Side-chain choices for a minibinder against an Lcl C-terminal domain

The binder covered a patch of β-strands and neighbouring loops on an Lcl C-terminal domain-containing protein from an uncultured bacterium. The strands presented mostly hydrophobic side chains, with acidic and polar residues in the loops around them.

Target sequence: MFQKFITLCLALLPLTTFANTNLIWSDRLETKVSYYEAVETCEAYSEAGIENWRLPTIQELRASNVTIKDFYWSSTYLAGGTDMVWIFSGFDPHGKIAMRLEYQGIAVRCVTE

Starting 63-residue helical minibinder: MTREELVEKILSDPRLREIVENFLKEGTFSAEEIELFLEVGKKSLSPAEIFKAVRDAVEELRQ

Folding the sequences together gives this model.
Amino acid sequence: MFQKFITLCLALLPLTTFANTNLIWSDRLETKVSYYEAVETCEAYSEAGIENWRLPTIQELRASNVTIKDFYWSSTYLAGGTDMVWIFSGFDPHGKIAMRLEYQGIAVRCVTE
Amino acid sequence: MTREELVEKILSDPRLREIVENFLKEGTFSAEEIELFLEVGKKSLSPAEIFKAVRDAVEELRQ
């Protein structure tokens, strides 16, 4: 009896992996903005009653098959960095790095889980 | 090499200095340029320390 309950609890592990595959993407926002404006835009974004949007990670951008040649802000800091972030374009699959404190008009898409 | 020594190397080496000067104009680094900074400093410094040196070099040239 108790052994079957322990086995049943282990069956809940698929639920945690399920959450990693349910991204919803906004359209590209019309305005190119600074890093802080991009963060605020996604935090304030609402679509179809869905809240809690954020900037995508660099990995999420790379996996998105974006075909537009604009660069997009990501939430991914350069490894070990504090003020450098990855930006991504489908025409530059390696990506580039921008400093988040410098003004720079870069495109935005938001994601939610 | 210390972080301060890396800053001085960036400012004195024509190749590294040009990367920072271009950043001041364009606002971005390429991934290859970042790898070059990492390569220069990796024996002595963590990535975080290397990127702080790059930031310090940017600020030095901006003044």

The target's M84, W86, I97 and M99 lay on the strands, while L78, D83 and E102 sat in loops. The binder met them with helices 2, 3 and 4 and the loop between helices 2 and 3. All structures and binding effects here came from computation, not experiment. Each candidate was built on, and compared with, the best design so far, called the incumbent.

The first candidate, V54K/R55W, was predicted to impair binding. In binder helix 4, V54 had rested against the target's M84, while R55 formed a salt bridge with D83 and leaned on M99. The variant had no reliable placement on the target. Putting a charge beside methionine and removing the aspartate's partner could both have hurt.

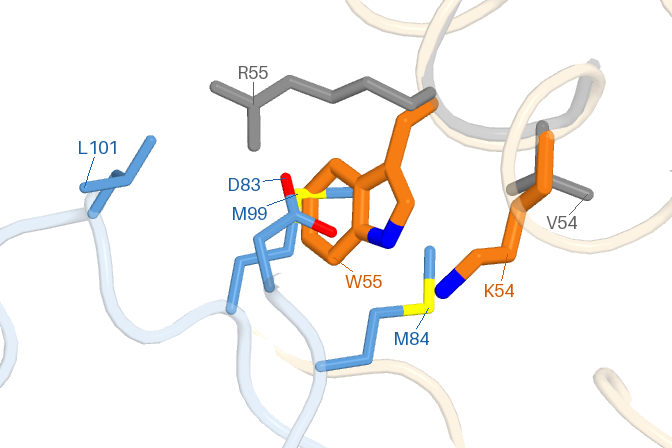
V54K/R55W is overlaid on the earlier pose near D83, M84, M99 and L101, with old side chains in gray, new ones in orange and target residues in blue. Dashes in these pictures mark polar contacts in a single prediction; the text counts only contacts that most of the models share.

With I34F, predicted affinity fell. This helix 3 isoleucine had nestled against the target's L78 and I97, and the phenylalanine variant could not be positioned with confidence. Both side chains are hydrophobic, so shape was the likelier problem: a rigid ring may not fit where a branched chain did.

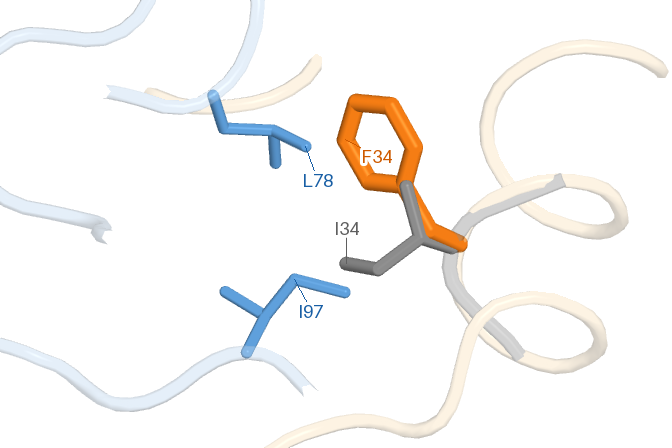
I34F is overlaid on the earlier pose beside the target's L78 and I97.

F29W was predicted to impair binding severely. F29, in the binder's loop, had made a backbone-to-backbone hydrogen bond with the target's I97, and the variant's binding mode was uncertain. Tryptophan has the same backbone groups, but its larger ring system may have kept the loop from approaching the strand.

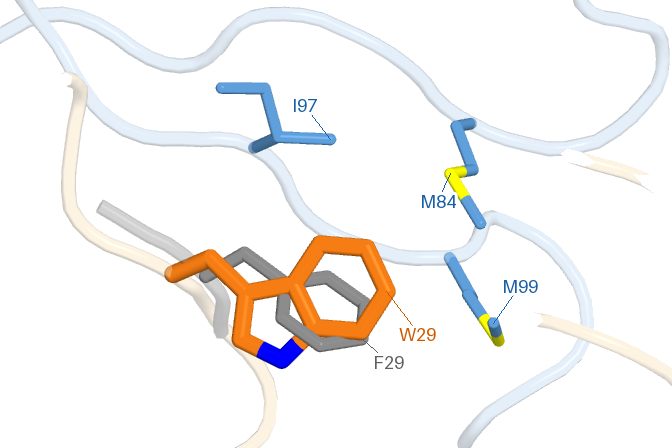
F29W is overlaid on the earlier pose near the target's M84, I97 and M99.

Next came G27R, which was predicted to improve binding. The loop glycine had offered only a backbone hydrogen bond to the target's Q104. Arginine kept that bond, lay against Q104, formed a salt bridge with E102 and hydrogen-bonded to the backbone of Y103. A long, positive side chain seemed well matched to this acidic, polar edge, and the candidate became the incumbent.

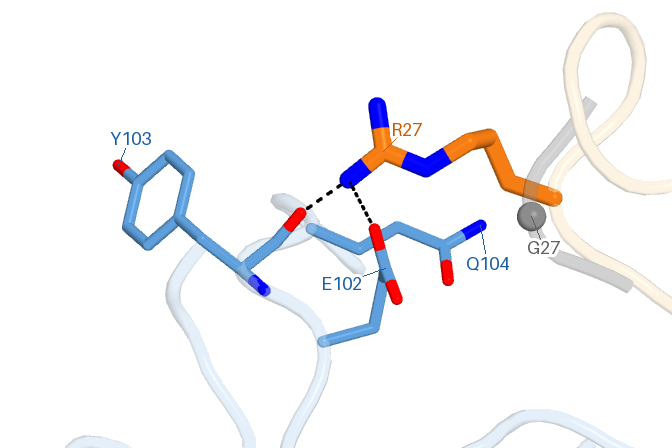
G27R is shown with the target's E102, Y103 and Q104.

For R27A/R62V, predicted affinity dropped sharply. Both R27 in the loop and R62 in helix 4 had formed salt bridges with the target's E102, and no dependable pose emerged without them. Short nonpolar side chains probably left that glutamate uncompensated, though the cost could not be divided between the substitutions.

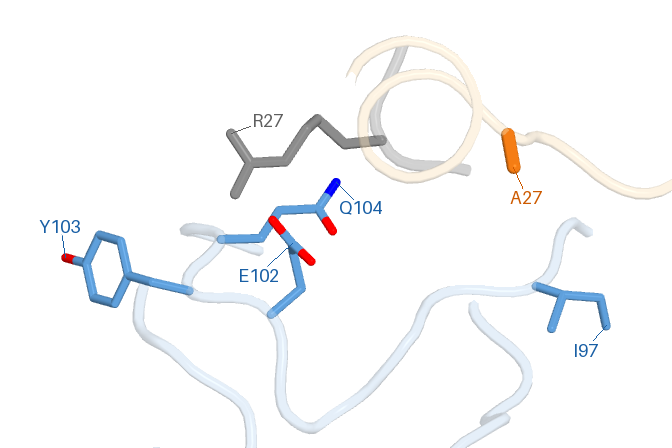
R27A is overlaid on the earlier pose near the target's I97, E102, Y103 and Q104.

P47K left predicted affinity essentially unchanged. The proline in binder helix 4 had only grazed the target's A79, and lysine did the same. This position apparently sat at the rim, where the new charge found no partner. The incumbent kept its proline.

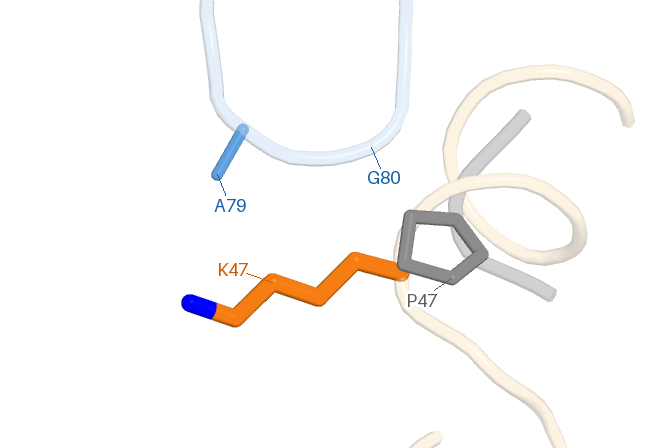
P47K is shown beside the target's A79 and G80.

T28M/A48E brought a large fall in predicted affinity. The binder's loop residue T28 had touched the target's K96, and A48 in helix 4 had just brushed G80. The variant lacked a trustworthy pose. Longer side chains might have crowded either spot, but such modest contacts did not explain the size of the loss.

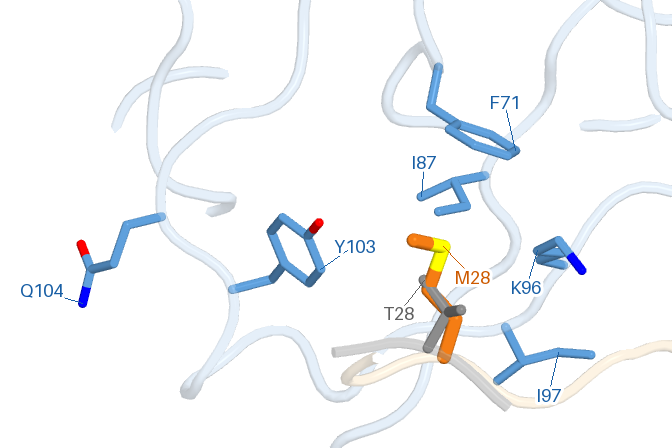
T28M is shown with the target's F71, I87, K96, I97, Y103 and Q104.

The pair F29M/I34L was predicted to impair binding greatly. In the incumbent, F29 sat against the target's M84 and M99 while holding its backbone bond to I97, and I34 contacted L78, M84 and I97. The new complex could not be modelled convincingly. Both replacements were hydrophobic, which suggested that at least one of these sites also needed a particular shape.

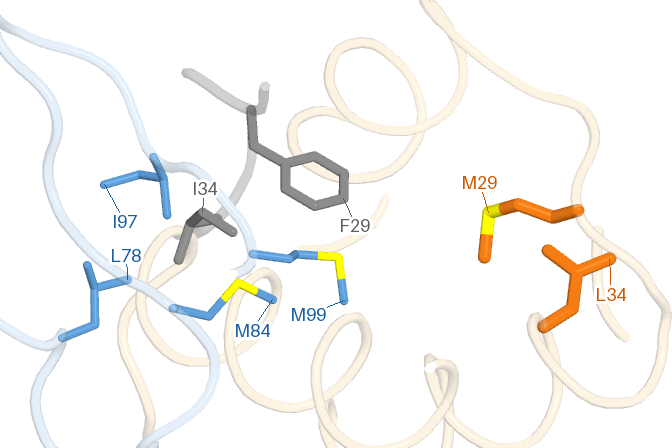
F29M/I34L is overlaid on the earlier pose near the target's L78, M84, I97 and M99.

With R27W/F51K, predicted affinity fell steeply. Tryptophan could not supply the salt bridge that R27 had made with the target's E102, and lysine put a charge where F51, in helix 4, had covered L78 and M84. Either mismatch might account for the variant's unresolved placement.

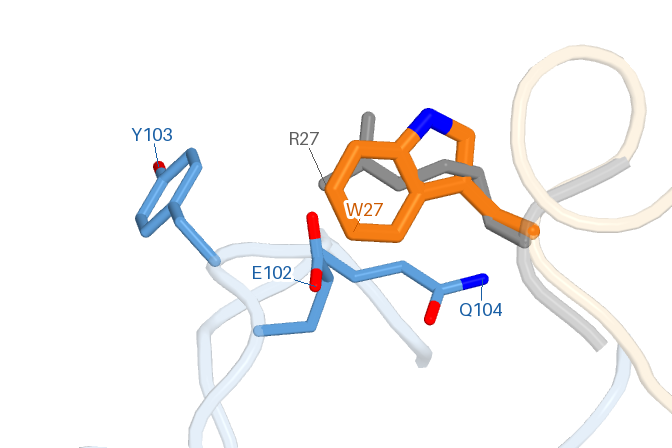
R27W is overlaid on the earlier pose beside the target's E102, Y103 and Q104.

F29E/A31R was predicted to impair binding heavily. It put glutamate where the binder's ring had met the target's M84 and M99, and arginine where a small helix 3 alanine had met W86. No well-defined pose resulted. Burying charge against these nonpolar residues was probably costly, though neither substitution was tested alone.

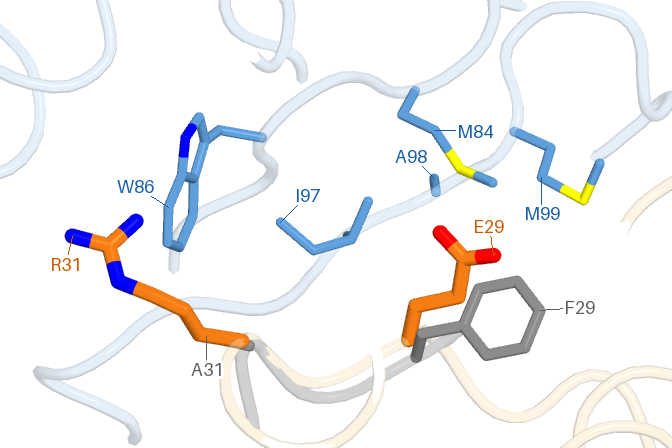
F29E/A31R is overlaid on the earlier pose near the target's M84, W86, I97, A98 and M99.

Predicted affinity fell a long way with F23H. The phenylalanine in binder helix 2 had pressed against the target's M99 and E102, whereas the histidine variant's position was doubtful. A smaller, more polar ring presumably covered the methionine less well.

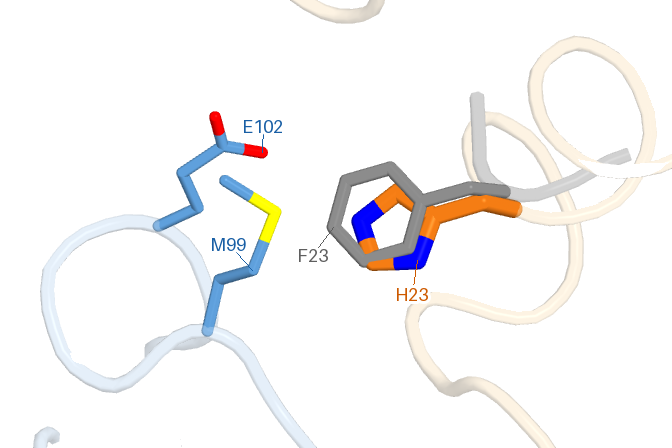
F23H is shown with the target's M99 and E102.

K43E/F51Y was predicted to improve binding greatly. Binder loop position 43 made no persistent target contact as either lysine or glutamate. Y51 kept phenylalanine's contacts with the target's L78 and M84, extended them to G81 and D83, and hydrogen-bonded to the backbone of A79. The added hydroxyl offered a plausible explanation, although an indirect effect of K43E could not be excluded. Both substitutions passed into the new incumbent.

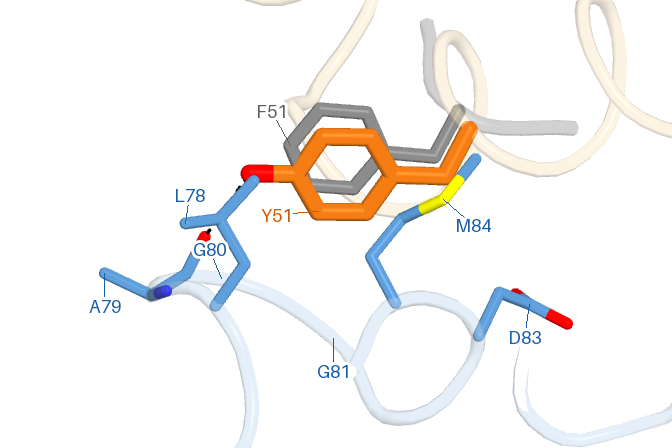
F51Y is shown with the target's L78, A79, G80, G81, D83 and M84.

F29Q caused a steep decline in predicted affinity. Once F29's ring no longer lay against the target's M84 and M99, the pose, including the backbone bond to I97, became uncertain. Glutamine is uncharged, so polarity or the missing ring was apparently enough to unsettle the site.

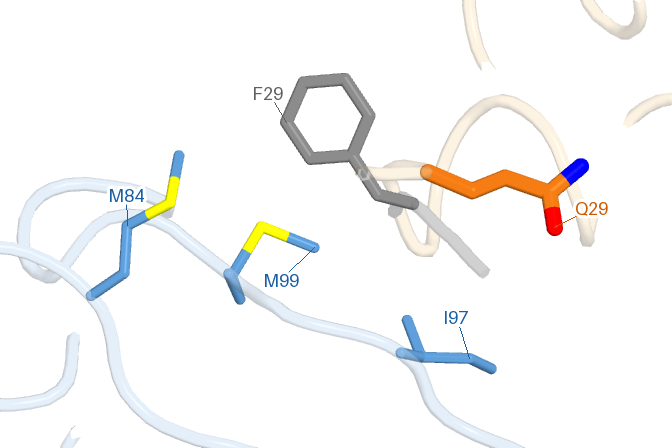
F29Q is shown with the target's M84, I97 and M99.

With A31P, predicted affinity rose. Alanine at the start of binder helix 3 had only skimmed the target's W86 and I97, while proline made firmer contact with W86. Proline is often tolerated in a helix's first turn and stacks well on aromatic rings, which may explain the gain. Although the binder's I34 lost contact with M84, this candidate became the incumbent.

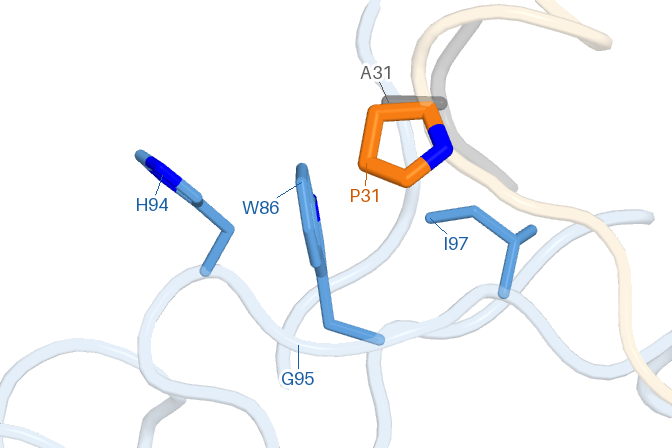
A31P is shown with the target's W86, H94, G95 and I97.

F23L/S30G was predicted to impair binding markedly, and its pose was unreliable. The binder's F23 had contacted the target's M99 and E102, while S30 in the loop had lightly touched K96 and I97. As with histidine, losing the phenyl ring may have thinned the packing, but glycine could also have loosened the loop.

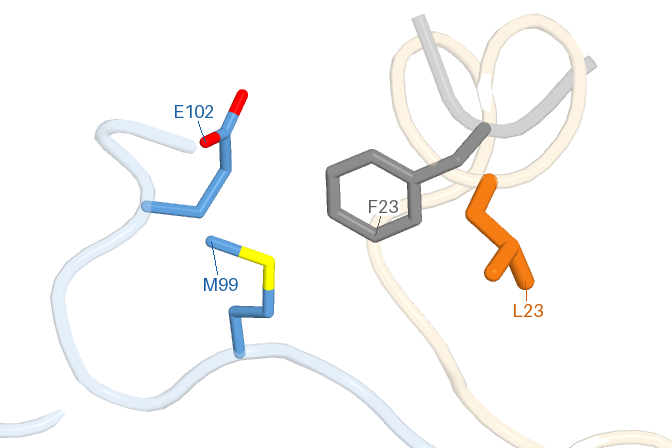
F23L is overlaid on the earlier pose beside the target's M99 and E102.

Y51V lowered predicted affinity drastically. Tyrosine had spanned the target's L78, G81 and M84 and bonded to the A79 backbone, whereas valine made no lasting contact. The binder shifted, F23 and R27 lost their packing against E102, and F29 lost contact with M99. Valine was probably too short to reach the target, implying that the ring helped position the whole binder.

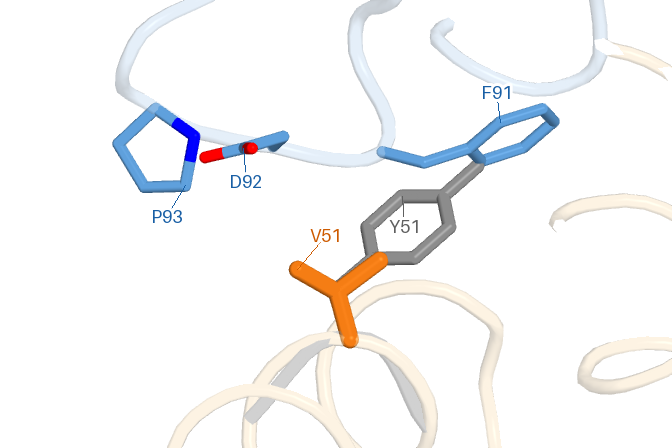
Y51V is shown with the old binder overlaid on the new pose, near the target's F91, D92 and P93.

The best design overall carried G27R/A31P/K43E/F51Y. It was predicted to bind far better than the starting design, with a confidently modelled interface.

Final sequence: MTREELVEKILSDPRLREIVENFLKERTFSPEEIELFLEVGKESLSPAEIYKAVRDAVEELRQ

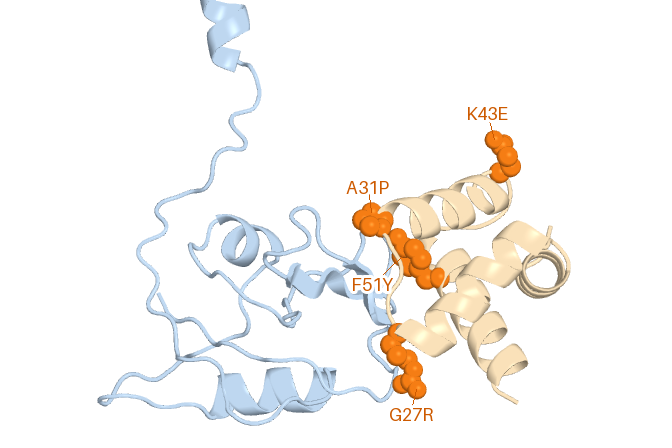
The final complex is shown with the target in pale blue, the binder in pale orange and the side chains that differ from the start as orange spheres.

For this target, the predictions favored a closely fitted hydrophobic centre. That meant phenylalanine at binder position 23 against M99, phenylalanine at 29 against M84 and M99 with its backbone bonded to I97, and isoleucine at 34 against L78 and I97. V54 and V58 added nonpolar contact with M84 and M99. Compact proline at 31 suited W86, and the preferred designs had tyrosine at 51, covering L78 and M84 while hydrogen-bonding to the A79 backbone.

Around that centre, the predictions favored positive side chains facing the target's acids: the binder's R27 and R62 at E102, and K52 and R55 at D83. Binder E59 remained close to the like-charged E102 and was never varied, while position 47 tolerated lysine without benefit. The changes to avoid, on these predictions, were larger rings at 29 or 34, polar replacements at 23 or 29, and a short side chain at 51. Candidates that put charge on the hydrophobic patch or removed the interface arginines were also disfavored, though that evidence came only from paired substitutions.